Mutating a minibinder against an IrrE N-terminal-like domain

The target is an IrrE N-terminal-like domain-containing protein from Deinococcus.

Target sequence: MRLSVVPLVLCSFLASCAPRVLGAPGWEIDALSTKASVKLVNAAEFGFCKDSLVGCSVPMGQGCVIMLDKTYFLNGTDRQKVLLLAHEFGHCLDGSKLLYSHNRFGDAGKIYGQYYAPASEGFAEAYARAYLEKCGTNLAPLGWGKGEKCELPDPKQVTAQNLLK

Starting binder sequence: MKKFEFIETDDLQELVNQALNYAEEVAEELPDNKEFLEAIKETRKTAKKNKKAAKLVLEFFILVTDAETPEEFGEMFIQFYNMFIKPLQ

Predicted starting complex, target first:
Amino acid sequence: MRLSVVPLVLCSFLASCAPRVLGAPGWEIDALSTKASVKLVNAAEFGFCKDSLVGCSVPMGQGCVIMLDKTYFLNGTDRQKVLLLAHEFGHCLDGSKLLYSHNRFGDAGKIYGQYYAPASEGFAEAYARAYLEKCGTNLAPLGWGKGEKCELPDPKQVTAQNLLK
Amino acid sequence: MKKFEFIETDDLQELVNQALNYAEEVAEELPDNKEFLEAIKETRKTAKKNKKAAKLVLEFFILVTDAETPEEFGEMFIQFYNMFIKPLQ
Repeated sequence: MRLSVVPLVLCSFLASCAPRVLGAPGWEIDALSTKASVKLVNAAEFGFCKDSLVGCSVPMGQGCVIMLDKTYFLNGTDRQKVLLLAHEFGHCLDGSKLLYSHNRFGDAGKIYGQYYAPASEGFAEAYARAYLEKCGTNLAPLGWGKGEKCELPDPKQVTAQNLLK
Repeated sequence: MKKFEFIETDDLQELVNQALNYAEEVAEELPDNKEFLEAIKETRKTAKKNKKAAKLVLEFFILVTDAETPEEFGEMFIQFYNMFIKPLQ
């Protein structure tokens, strides 16, 4: 049994005494001068994410860590994968490129529900929609799968109009 | 930098001990480690009395598999402490 998949319910497991490497499956993004480490986790049980989220991201070290719910991401449609992963990378870009100004979004995101009303969430969702418009379902620029090169949206050019598409 | 490996057990506190002992080993590789060692000490204290903190320590080690140097690990640990452990104290 590999610890990289089920470390968090450790009091109920009896495993071998052999050493194990702890980790989660994932990959790296290096785009727009921004590095992010993506990890596939059980987001509902992972204390870094809120219980109801299928993804979250946090600054860590010199970069950003993106946590995605493994089941939701792997079993999601191509559009769901893009909107989730690009949304979380949008939070990373907000930090690295916009100094968490959220590109001055205000509450523009609330048209998709109250979850998106905070400026940070409105910006991240608008970034995901700009990504989808510009790159379609091609996630290769974000390190997932194969695809042609695609020039990523510049986070400084993303506005509330991107939410209307 | 040496990769971290757990010796498996169903004792949550023992797993936290193994993780934090590894963090101390990493800190010993750094010439200026006072802030890092203090973060480890406060994390250990908090995790002994708060199961949420103990769980977060183990989750941090899931996330940091990309750290390649002791300096990088230490920066990530100090950020983890400030963002997730300190608010629980």

All structures and binding effects here come from computation, not measurement.

In the first round, the binder's I62L mutation decreases its predicted affinity for the target. Ile62, on helix 3, lies against the target's Gly23, Ala24 and Phe46, and the leucine variant has no reliable docked position. The two residues are equally large and similarly hydrophobic, so the location of the branch probably matters.

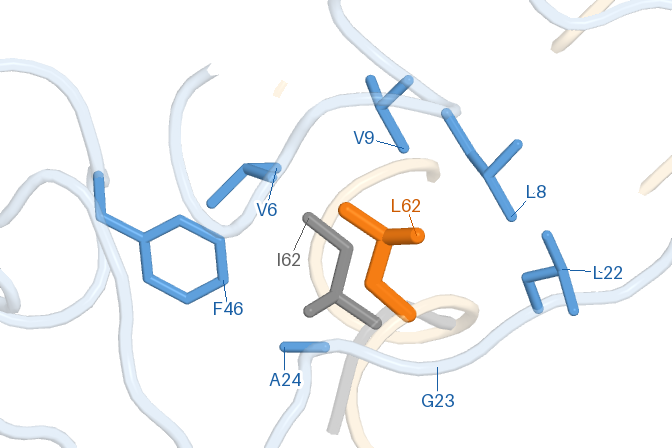
I62L near target Gly23, Ala24 and Phe46, with the old side chain gray, the new one orange and target residues blue. Only one of the repeated predictions is pictured each time, with dashes for its possible hydrogen bonds; the text counts only contacts that most of the models share.

The I62E and M76K variant is a weaker predicted binder than the reference, still the starting design. Besides Ile62, it gives up Met76 on helix 4, which touches target Met60. No convincing complex emerges. Both mutations put a charge on a nonpolar contact, and either could be responsible.

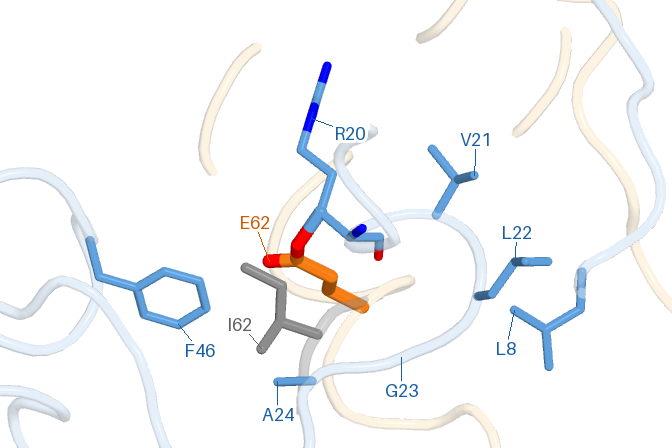
I62E near target Gly23, Ala24 and Phe46.

Next come D10I and E75D, and the outcome is a large decline in predicted binding. The binder's loop residue Asp10 has no persistent target contact, while Glu75 on helix 4 hydrogen-bonds to target Gln62. The shorter aspartate might not reach, but with two mutations and an uncertain binding mode, the contacts leave the size of the loss unexplained.

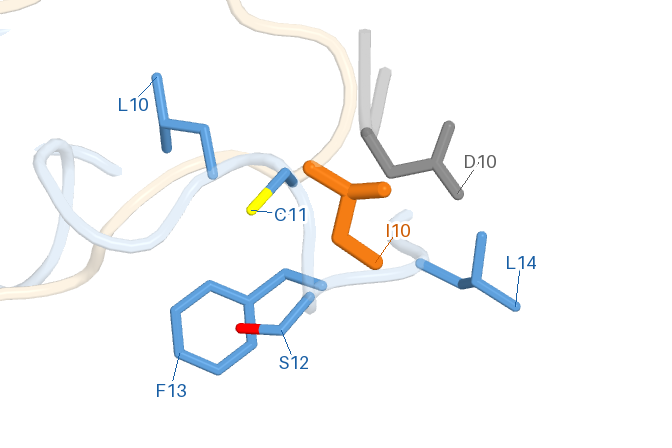
D10I laid onto the reference pose, near target Leu10 through Leu14.

E75K on its own disfavors modelled binding, and the variant cannot be placed with confidence. Glutamate can accept a hydrogen bond from the amide of target Gln62, whereas lysine can only donate. That reversal, or the change in the binder's charge, may account for the loss.

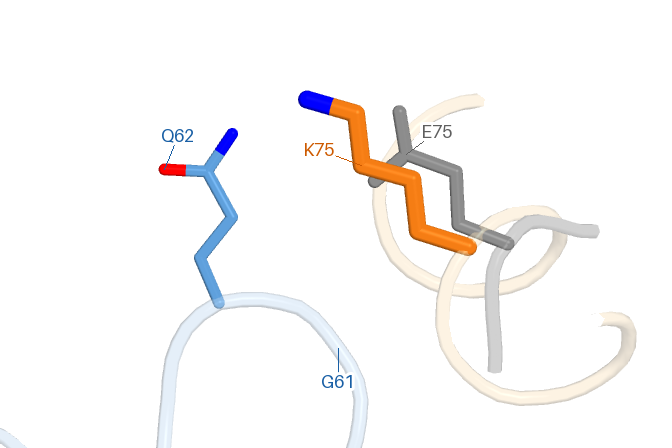
E75K beside target Gly61 and Gln62.

The E59M mutation sharply decreases computed affinity. Glu59, on the binder's helix 3, rests against target Phe46 and Phe48 and hydrogen-bonds to the backbone of Gly47. Methionine might seem a natural partner for aromatic rings, but it gives no dependable pose. I suspect the polar tip is needed to anchor the side chain between them.

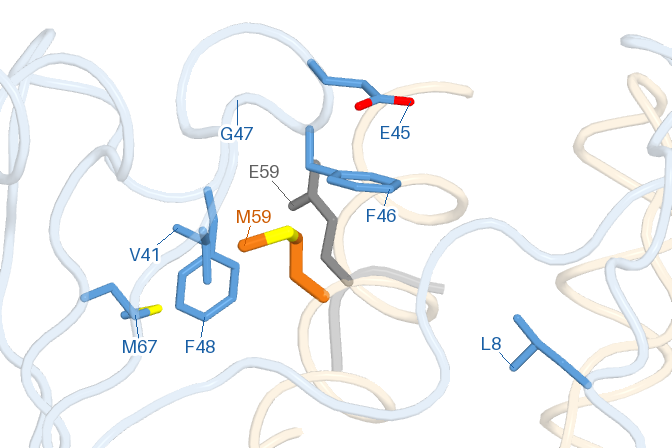
E59M near target Phe46, Gly47 and Phe48.

The K55E and L56I variant is predicted to bind much more weakly than the reference. On helix 3, Lys55 hydrogen-bonds to the backbone of target Glu45, and Leu56 covers target Gly47 and Phe48. The new contacts are unresolved. One mutation brings like charges together and the other reshapes a hydrophobic contact, and we cannot separate their effects.

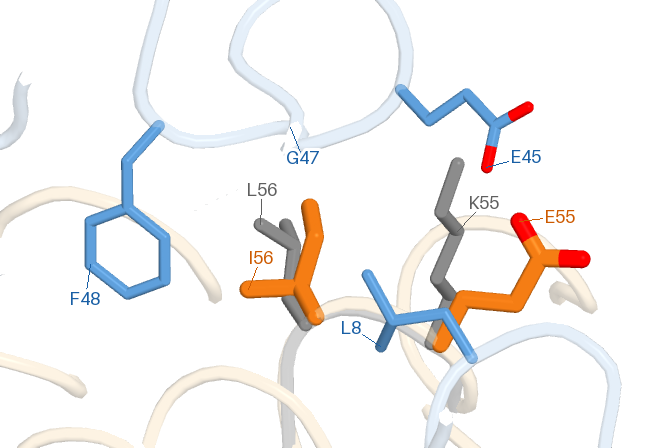
L56I and K55E laid onto the reference pose, near target Glu45, Gly47 and Phe48.

With K55G and F61H, predicted binding declines steeply and no clear pose remains. Glycine removes the side chain that reaches target Glu45 and tends to destabilize helices. The binder's Phe61 only grazes target Leu22, so any cost of histidine there may lie in the binder's own fold.

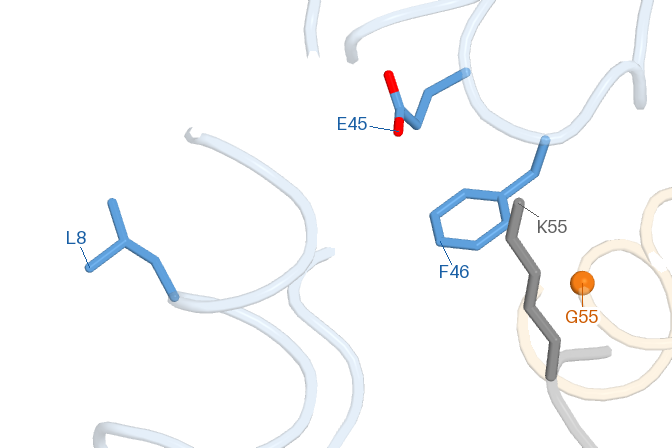
K55G near target Glu45 and Phe46.

Together, E8V and L56N disfavor computed binding. Glu8, in the binder's N-terminal loop, lies along target Arg20 and forms a salt bridge with it, which valine cannot do. Asparagine at 56 offers a polar amide to target Phe48 in place of leucine. Either could explain why the docking becomes uncertain.

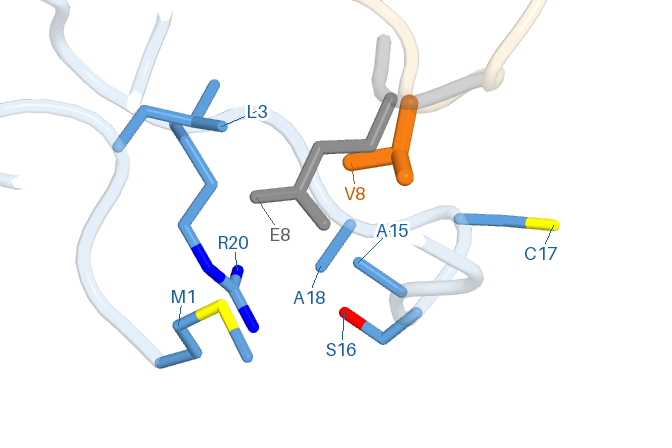
E8V laid onto the reference pose, near target Ala18 and Arg20.

E8R alone greatly decreases predicted affinity. No trustworthy complex is available, but the likely cause is simple: the salt bridge to target Arg20 gives way to repulsion between two arginines.

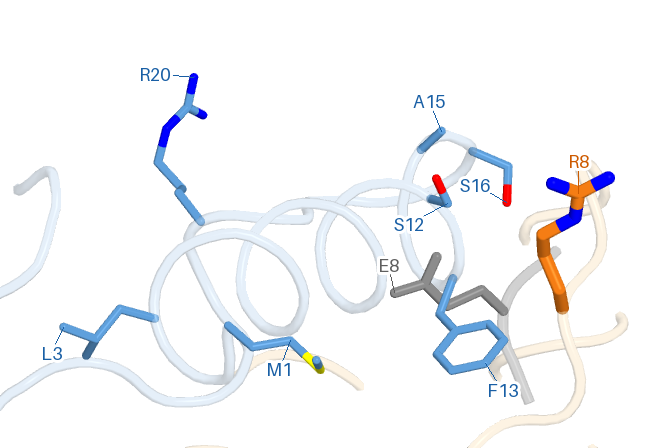
E8R near target Ser16 and Arg20.

The E8G and Q79E variant is expected to be a far weaker binder than the reference, and its placement is unclear. Glycine cannot pair with target Arg20. Gln79, on the binder's helix 4, touches target Met60 and Gly61 and hydrogen-bonds to the Gly61 backbone. Glutamate keeps its shape but adds charge and cannot donate a hydrogen bond, so both mutations are suspect.

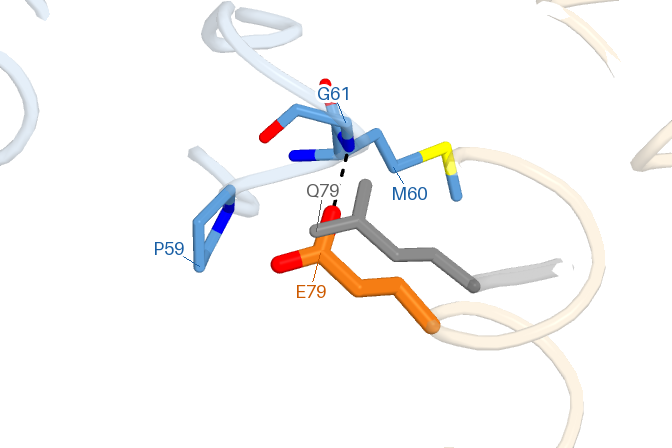
Q79E beside target Pro59, Met60 and Gly61.

The following round makes T9L and E59W, and modelled binding falls markedly, with no settled pose. The binder's loop residue Thr9 makes no lasting target contact. Tryptophan at 59 brings bulk to target Phe46 and Phe48 and, like methionine, lacks the carboxylate that bonds to Gly47. That fits the earlier result, although T9L may contribute.

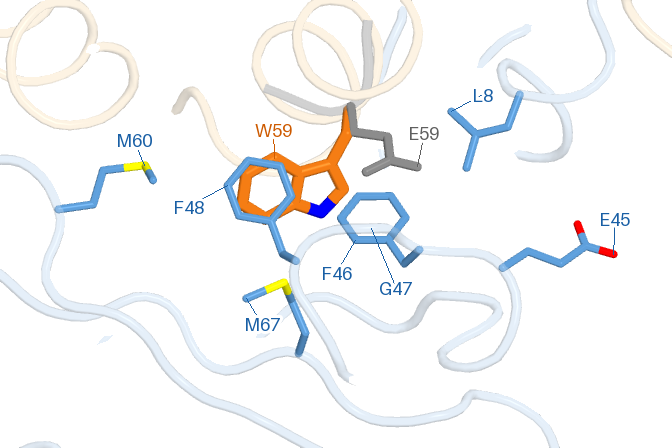
E59W laid onto the reference pose, near target Phe46, Gly47 and Phe48.

E8M disfavors predicted binding, though less than E8R does, and again the pose is uncertain. Methionine could still lie along target Arg20 but cannot form the salt bridge. The two single mutations suggest that removing the negative charge is costly and reversing it more so.

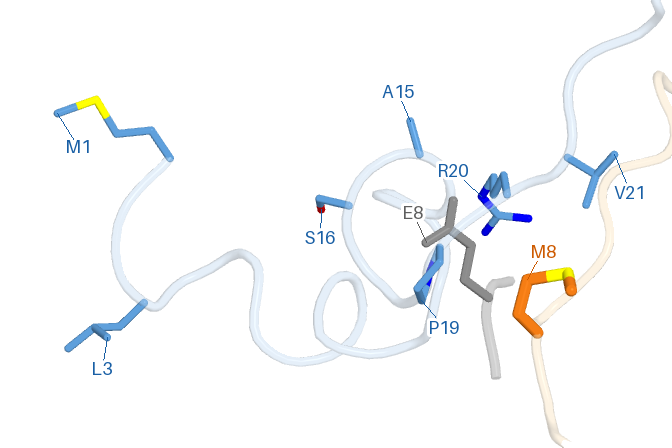
E8M near target Pro19, Arg20 and Val21.

F60D with F84M strongly decreases computed affinity and leaves the binding mode undefined. The binder's Phe60, on helix 3, contacts target Met60, and Phe84, on helix 4, contacts target Phe48. Placing aspartate on a hydrophobic surface looks the harsher change, but neither is tested alone.

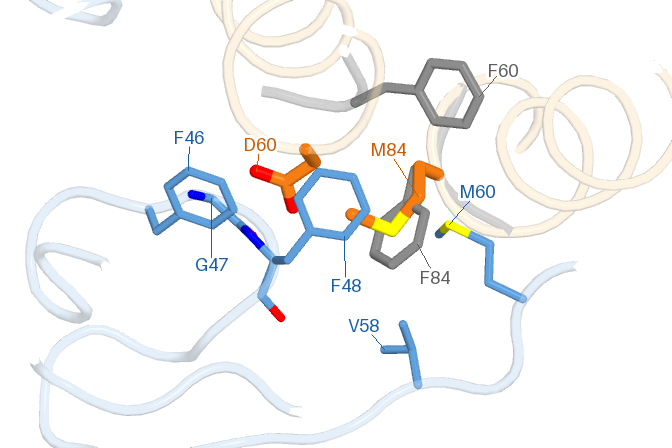
F84M and F60D laid onto the reference pose, near target Phe48, Val58 and Met60.

The F6Q and F80H variant is a much weaker predicted binder than the reference. In the binder's N-terminal loop, Phe6 makes a backbone-to-backbone hydrogen bond with target Arg20 and leans on Leu22, while Phe80 on helix 4 meets target Phe48. The variant does not dock convincingly, perhaps because two hydrophobic contacts become more polar at once.

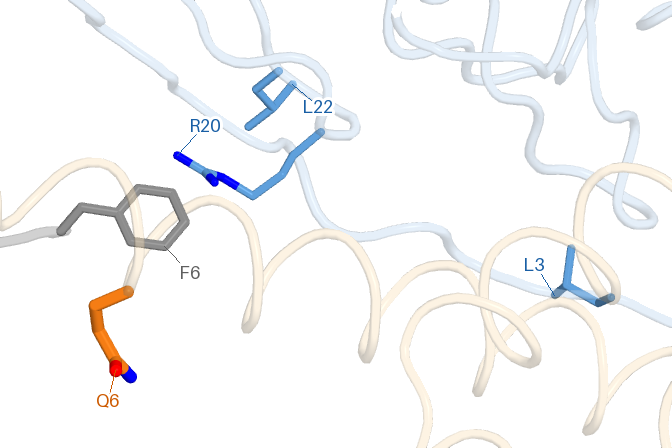
F6Q near target Arg20 and Leu22.

Now F6L is made alone, and the outcome is a large improvement in predicted binding. Leu6 keeps both the backbone bond to target Arg20 and the contact with Leu22. Elsewhere, the binder's Val64 gains a contact with target Met60, and Lys55 loses its bond to target Glu45, which therefore seems dispensable. A smaller hydrophobic side chain may seat the loop better, but the contacts do not really explain so large a gain. This variant becomes the reference.

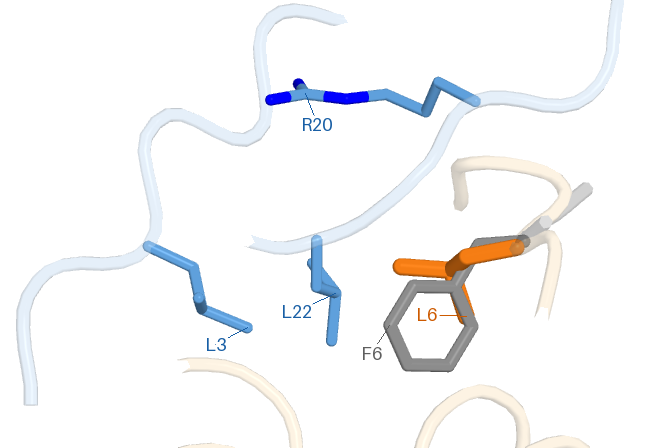
F6L near target Arg20 and Leu22.

Added to that reference, T65V and Q79S favor modelled binding. In the binder loop after helix 3, Thr65 hydrogen-bonds to target Lys39, whereas its nonpolar counterpart Val65 lies against target Leu22 and Gly23. Ser79 retains glutamine's contact with target Met60 and its bond to the Gly61 backbone. Meanwhile, the binder's Val64 and Glu75 lose contacts with target Met60 and Gly61, respectively, and its Lys52 comes near the like-charged target Lys50. The new hydrophobic contact is a plausible source of the gain, but neither mutation is isolated. Both are carried forward.

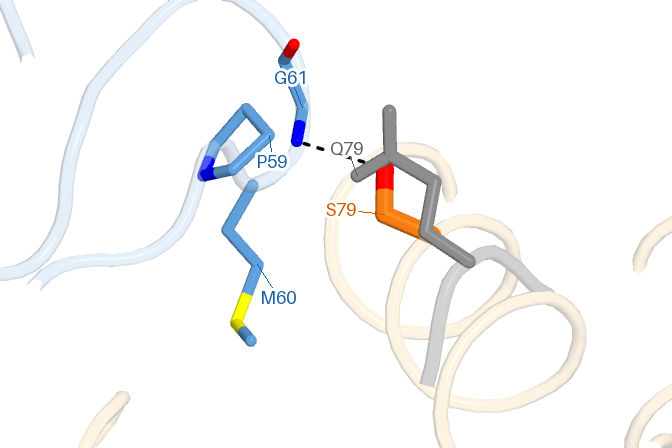
Q79S beside target Pro59, Met60 and Gly61.

The best design overall carries F6L, T65V and Q79S. It is predicted to bind far better than the start, and its interface is modelled with confidence.

Final binder sequence: MKKFELIETDDLQELVNQALNYAEEVAEELPDNKEFLEAIKETRKTAKKNKKAAKLVLEFFILVVDAETPEEFGEMFISFYNMFIKPLQ

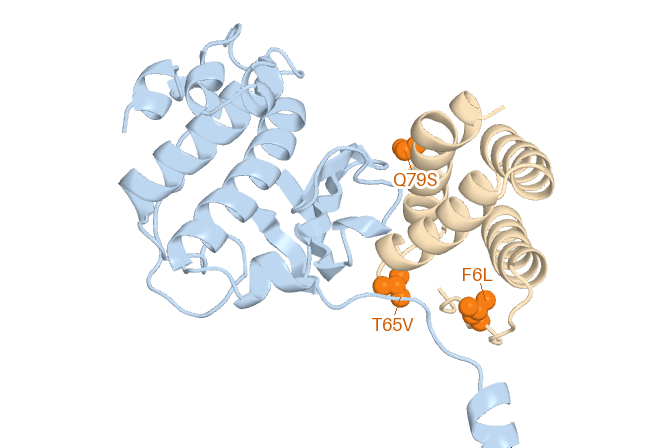
The final complex, with the target pale blue, the binder pale orange and the side chains that differ from the start as orange spheres.

The predictions favor a binder that covers two hydrophobic regions of this target. Around target Phe46, Phe48 and Met60, the binder supplies Leu56, Phe60, Leu63, Met76, Phe80 and Phe84, although these were mutated only in pairs or not at all. Along target Leu22 to Ala24, the preference is for compact aliphatic side chains: leucine over phenylalanine at binder position 6, isoleucine over leucine at 62, and possibly valine at 65.

Among the binder's polar residues, the predictions favor glutamate at 8 to pair with target Arg20, and at 59 to bond to the target's Gly47 backbone. Glutamate also beats lysine at 75, though its bond to target Gln62 is absent from the final model. Serine at 79 suffices to reach the target's Gly61 backbone, and Asp66, never mutated, keeps a salt bridge with target Lys39. The things to avoid appear to be a positive charge facing target Arg20, hydrophobic replacements for binder Glu8 or Glu59 and, more tentatively, charged or polar side chains on the hydrophobic contacts.